Mutating a minibinder against a Nocardia DUF4926 protein

The target is a DUF4926 domain-containing protein from Nocardia.

Target sequence: MFHEFDSVRLKRELSADTHHSWPGIPTQHLPRGARGTVVMVYHDGDTTAYEVEFVSEDGATEALLTLTQDDLETD

Starting binder sequence: SFEEAFEIYEEESREALKELKKEGASDQERNNVAFQFLRDFKAALEEMNGSEEEKQTELFRFAQTLKEILEQ

Predicted complex (target, then binder):
């Protein structure tokens, strides 16, 4: 399980047209292994979801995605 | 109650995001404000009595509501 502010990586690449950033944040292609930070953790019954922020070197948010454990691995 | 808190934050966020859009705020600016409402709601839930499961369910529900508001 991941906790708020954990560093995580994508298990597989996500194309810009297949993932769902929050509206208004540009969604870019993210390669397998892209590093992100868990910014919120949700538990809805047996389901755990994470908001994960992917940030460029300049500090700009490249994506803010709702992901599951199946999408993520420990960084 | 959680429902009363949810209703207050939903009303406030909906009004604020609607006004920002009317004023021509960028999509990024509106998203940043929405996420700040989400963080504020989380902090409010942490101050309330209730189980962590209930708090997490309400937080997730509010996050989905904010996304819906932003799409309008």
């Amino acid at each position: 399980m991941f906790h708020e502010f954990d560093s995580v990586r994508l298990k597989r690449e996500l194309s810009a047209d297949t993932h769902h950033s929050w509206p208004g944040i540009p969604t870019q292609h993210l390669p397998r292994g892209a590093r992100g930070t868990v910014v919120m953790v949700y538990h809805d019954g047996d389901t755990t979801a994470y908001e994960v922020e992917f940030v460029s070197e300049d500090g700009a948010t490249e994506a803010l995605l709702t992901l599951t454990q199946d999408d993520l691995e420990t960084d | 109650s959680f429902e009363e808190a949810f209703e207050i934050y939903e009303e406030e966020s909906r009004e604020a995001l609607k006004e920002l859009k009317k004023e021509g705020a960028s999509d990024q600016e509106r998203n940043n404000v929405a996420f700040q409402f989400l963080r504020d709601f989380k902090a409010a839930l942490e101050e309330m009595n209730g189980s962590e499961e209930e708090k997490q369910t309400e937080l997730f529900r509010f996050a989905q509501t904010l996304k819906e508001i932003l799409e309008q």

All structures and binding effects here are computed predictions that experiments would have to confirm.

1. The binder receives A to P at position 34 (helix 2) and L to Y at position 70 (helix 3). The pair is predicted to be harmless, ranking about level with the start, and is not kept. P34 packs against target W22, which alanine only grazed, while Y70 loses leucine's contacts with target W22 and P23. Gain and loss may cancel.

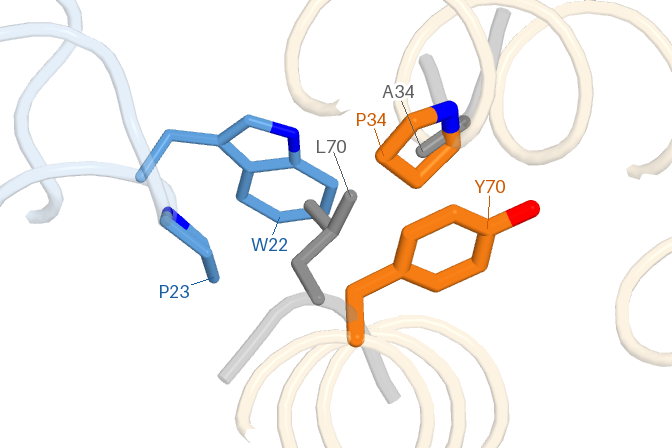
L to Y at position 70 and A to P at position 34 near target W22 and P23, with old side chains gray, new ones orange and target residues blue. In every panel, a dashed line is a polar contact in that particular model; the discussion ignores those that don't recur across predictions.

2. E to K at position 53, in helix 3, is predicted to stabilize the complex greatly. Glutamate merely brushed target G45, whereas lysine packs against target H43 and forms a salt bridge with target D46. Placing a positive charge beside this acidic loop probably explains the gain. K53 is carried forward.

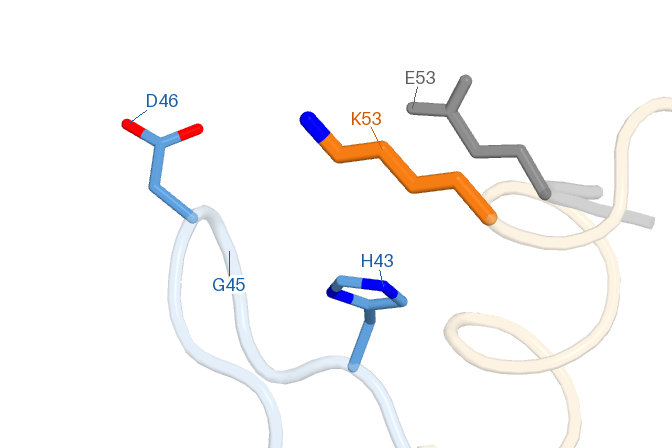
E to K at position 53, with target H43, G45 and D46.

3. A to H at position 34 with K to Y at position 53 ranks lower than the best design so far. H34 finds no steady partner. Y53 still lies against target H43, but trades the D46 salt bridge for a hydrogen bond to the target's G45 backbone, probably a poor exchange.

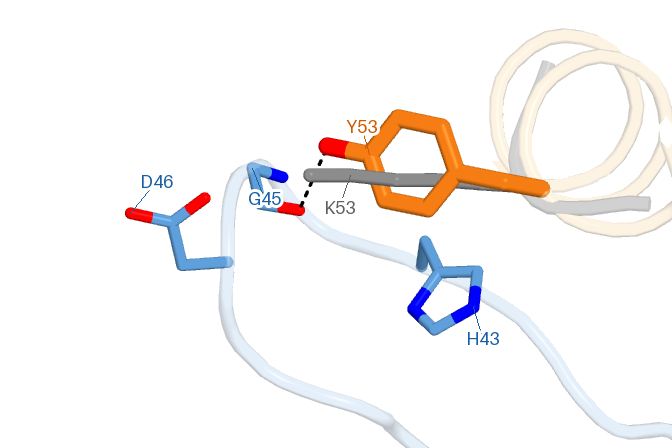
K to Y at position 53, with target H43, G45 and D46.

4. Combining L to H at position 38 (helix 2) with E to Q at position 71 (helix 3) is predicted to be very harmful. The variant cannot be placed reliably on the target. L38 lay against target W22, M40 and Y42, and E71 against target P23. Polar histidine may suit leucine's hydrophobic surroundings poorly, though either mutation could be responsible.

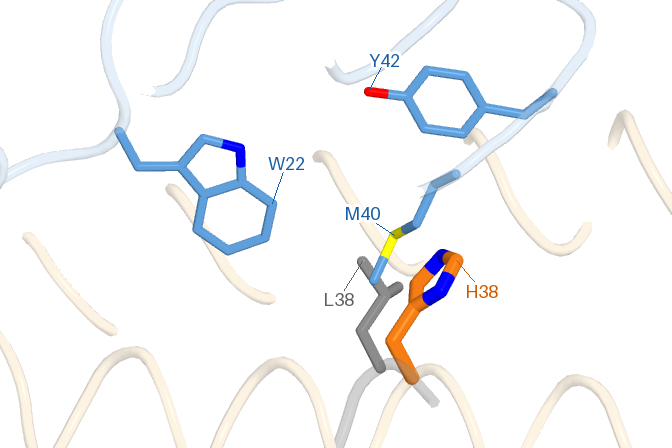
L to H at position 38, with target W22, M40 and Y42.

5. With D to H at position 27 (helix 2) and K to T at position 67 (helix 3), the design ranks far lower. Its binding mode becomes uncertain. D27 touched target G24, while K67 ran along target W22 and P23 and hydrogen-bonded to target T66. Threonine is probably too short to do both, but its effect is not isolated.

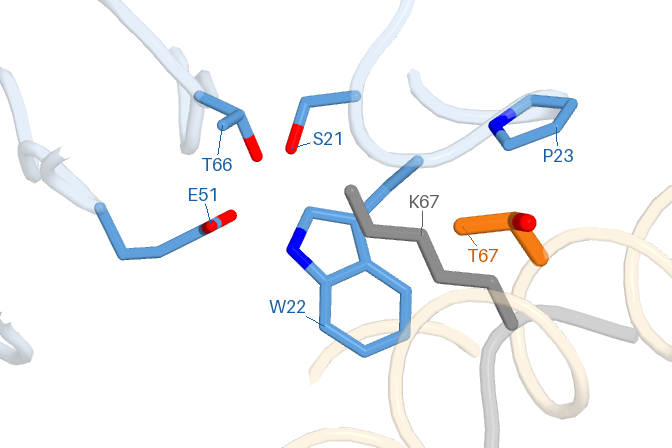
K to T at position 67, with target S21, W22, P23, E51 and T66.

6. Q to E at position 28 (helix 2) plus L to V at position 66 (helix 3) is predicted to destabilize the complex. E28 loses glutamine's faint contacts with target G24 and T61, and V66 still meets target W22. Target E51 gains a salt bridge to binder K67 but loses contact with binder F35. These shifts offer no clear explanation.

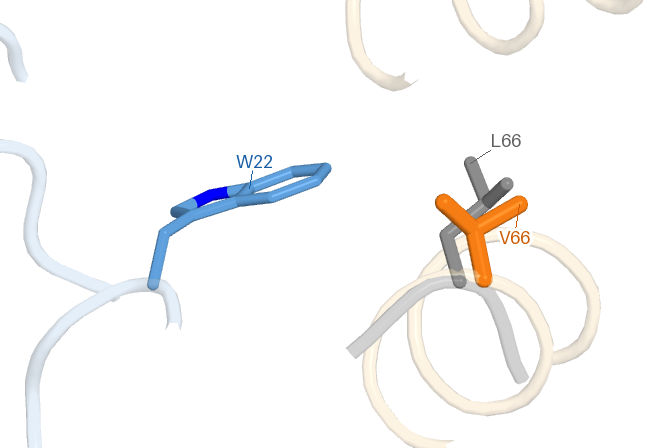
L to V at position 66, with target W22.

7. Pairing Q to E at position 28 with K to E at position 53 is predicted to be strongly harmful. No dependable arrangement of the complex emerges. Position 28 was marginal to the interface, whereas E53 removes the salt bridge partner of target D46 and restores a like charge. Given variant 2, that reversal is the likelier cause.

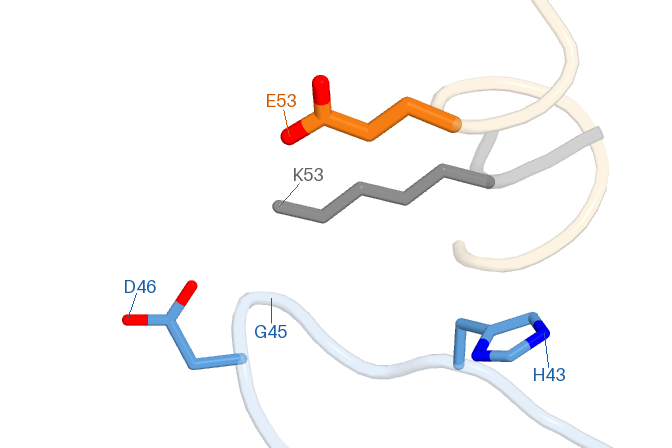
K to E at position 53, with target H43, G45 and D46.

8. The variant carrying A to S at position 34 and L to V at position 59 (helix 3) ranks much lower. Its position on the target is unresolved. A34 hardly reached target W22, but L59 rested on target M40 and Y42. Valine, shorter and less suited to helices, may leave a gap there, although serine could also contribute.

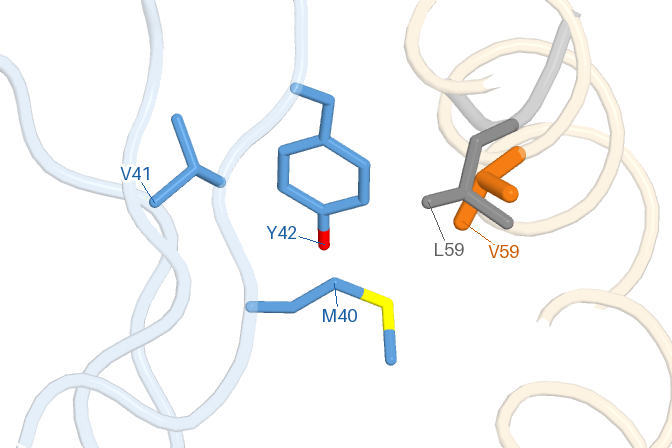
L to V at position 59, with target M40, V41 and Y42.

9. Q to K at position 56 and E to L at position 71, both in helix 3, are together predicted to be helpful. Like glutamine, K56 packs against target V41, Y42 and H43 and keeps a backbone-to-backbone hydrogen bond with H43, though a second hydrogen bond to H43 disappears. L71 touches target P23, as glutamate did, and may match its nonpolar ring better. The contacts do not show which mutation helps, and both join the best design so far.

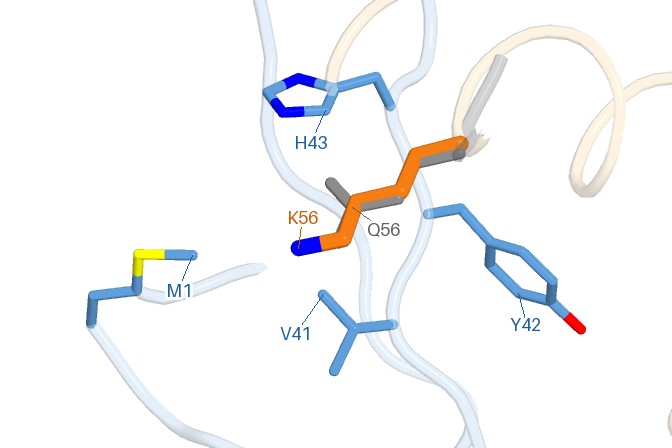
Q to K at position 56, with target M1, V41, Y42 and H43.

10. K to E at position 53 with F to R at position 60 (helix 3) is predicted to destabilize the complex severely. The modelled placement becomes unreliable. The binder gives up both the lysine that paired with target D46 and the ring that lay against target Y42 and D44. The charge reversal alone might suffice, so arginine is hard to judge.

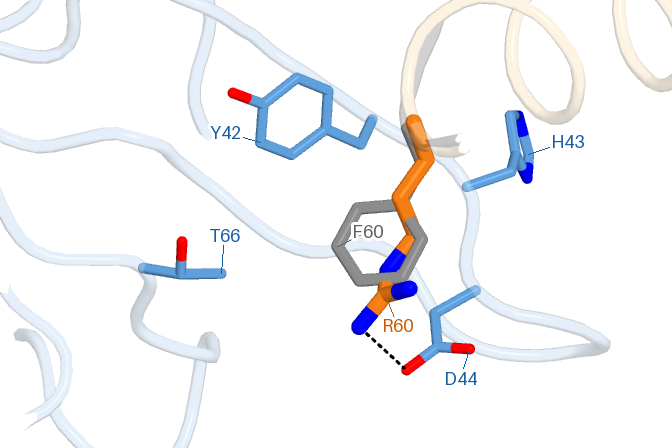
F to R at position 60, with target Y42, H43, D44 and T66.

11. K to N at position 56 ranks far below the best design so far. No convincing complex is found. Lysine and glutamine both lay along target V41, Y42 and H43, so asparagine probably lacks the necessary length. Its weaker preference for helices may matter too.

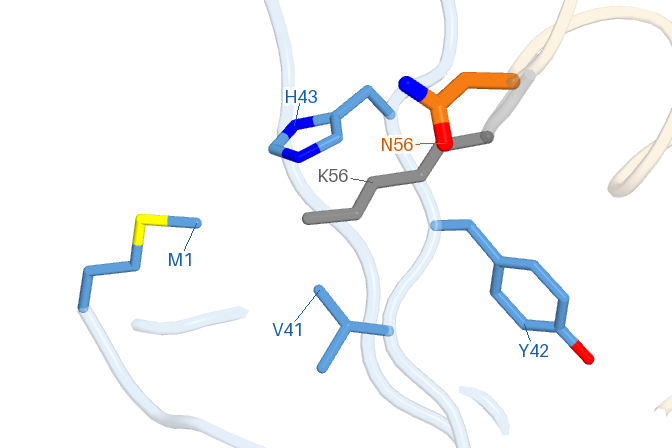
K to N at position 56, with target M1, V41, Y42 and H43.

12. On its own, L to F at position 38 is predicted to be very harmful. The binder no longer settles into a clear position. Phenylalanine is hydrophobic, like the leucine that fitted against target W22, M40 and Y42, so shape is the likely problem. Together with variant 4, this suggests that a rigid ring fits poorly here.

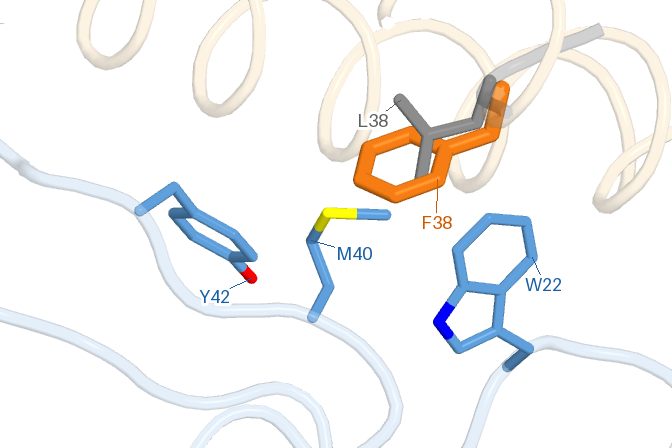
L to F at position 38, with target W22, M40 and Y42.

13. K to Y at position 42, in the binder's helix 2, is predicted to destabilize the complex greatly. Lysine formed a salt bridge with target E4, whereas tyrosine makes no lasting contact with the target. The lost charge pair probably accounts for the drop.

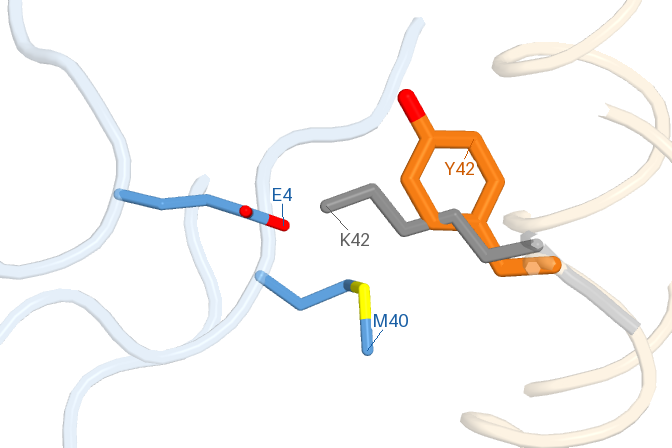
K to Y at binder position 42, with target E4 and M40.

14. Introducing L to Q at position 59 and L to D at position 66 makes the design rank much lower. How it would dock is unclear. L59 covered target M40 and Y42, and L66 covered target W22. Burying polar or charged groups against these surfaces is probably costly, but the two effects cannot be separated.

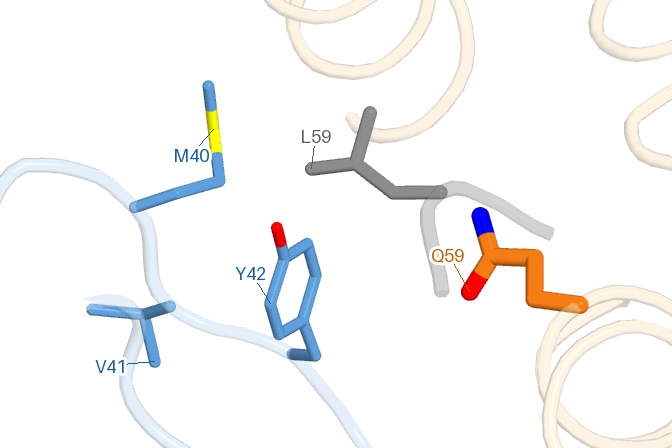
L to Q at position 59, with the variant laid onto the earlier design's pose beside target M40, V41 and Y42.

15. F to T at position 35, in helix 2, is predicted to be harmful. Phenylalanine spanned target W22, V39, M40, E51 and L64, while threonine reaches only W22. Binder L38 also loses target Y42, and binder L59 loses target M40. A small side chain apparently leaves this broad, mostly nonpolar patch underfilled.

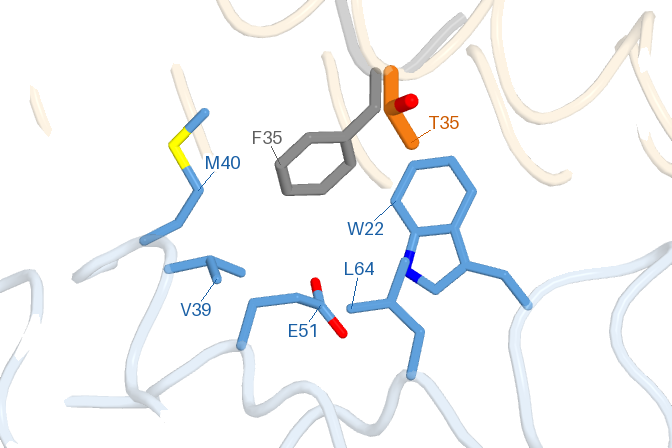
F to T at position 35, with target W22, V39, M40, E51 and L64.

16. F to W at position 35 is predicted to stabilize the complex. Tryptophan meets the same target residues as phenylalanine, and its larger ring system may cover them more fully. The variant ranks higher even though binder D27 loses target G24 and binder L38 loses target Y42. W35 is carried forward.

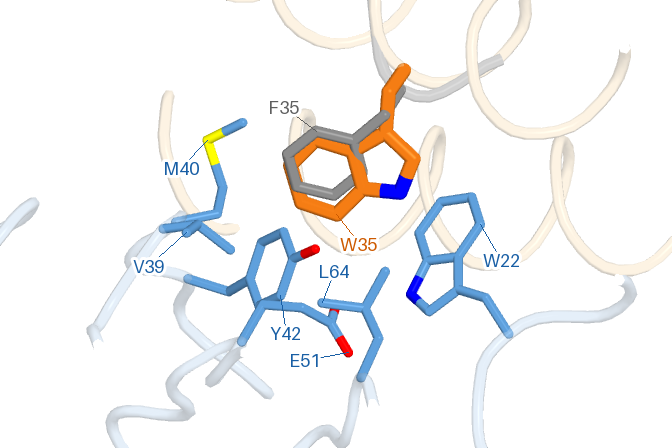
F to W at position 35, with target W22, V39, M40, Y42, E51 and L64.

17. F to T at position 60 ranks far lower than the best design so far. The model yields no trustworthy placement. Phenylalanine lay across target Y42, H43 and D44, a stretch of strand that small, polar threonine probably cannot cover.

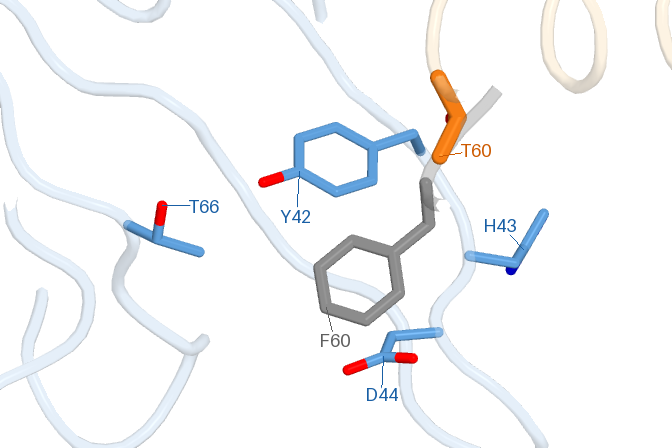
F to T at position 60, with target Y42, H43, D44 and T66.

The best design overall is variant 16, which carries F to W at position 35, E to K at position 53, Q to K at position 56 and E to L at position 71. It ranks far higher than the start, and its interface is predicted with confidence.

Final binder sequence: SFEEAFEIYEEESREALKELKKEGASDQERNNVAWQFLRDFKAALEEMNGSEKEKKTELFRFAQTLKEILLQ

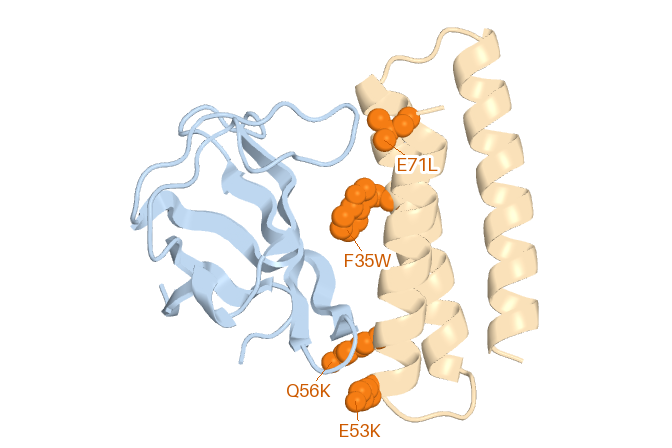
The whole final complex, with the target pale blue, the binder pale orange and the side chains that differ from the start as orange spheres.

Against this target, the predictions favor a hydrophobic core on binder helices 2 and 3 that covers target W22, M40 and Y42. They prefer a large aromatic at binder position 35, with tryptophan the best tried, leucine at 38 and phenylalanine at 60. Around this core they favor lysines at binder positions 42 and 53, paired with target E4 and D46, and a long side chain at 56 along target V41 to H43.

Evidence from paired mutations is less certain, but supports keeping binder L59 and L66 in the core, and binder K67 and L71 beside target P23. The predictions argue against shrinking the core residues or making them polar, placing a ring at binder position 38, shortening 56, removing the positive charge at 42, or putting an acid at 53.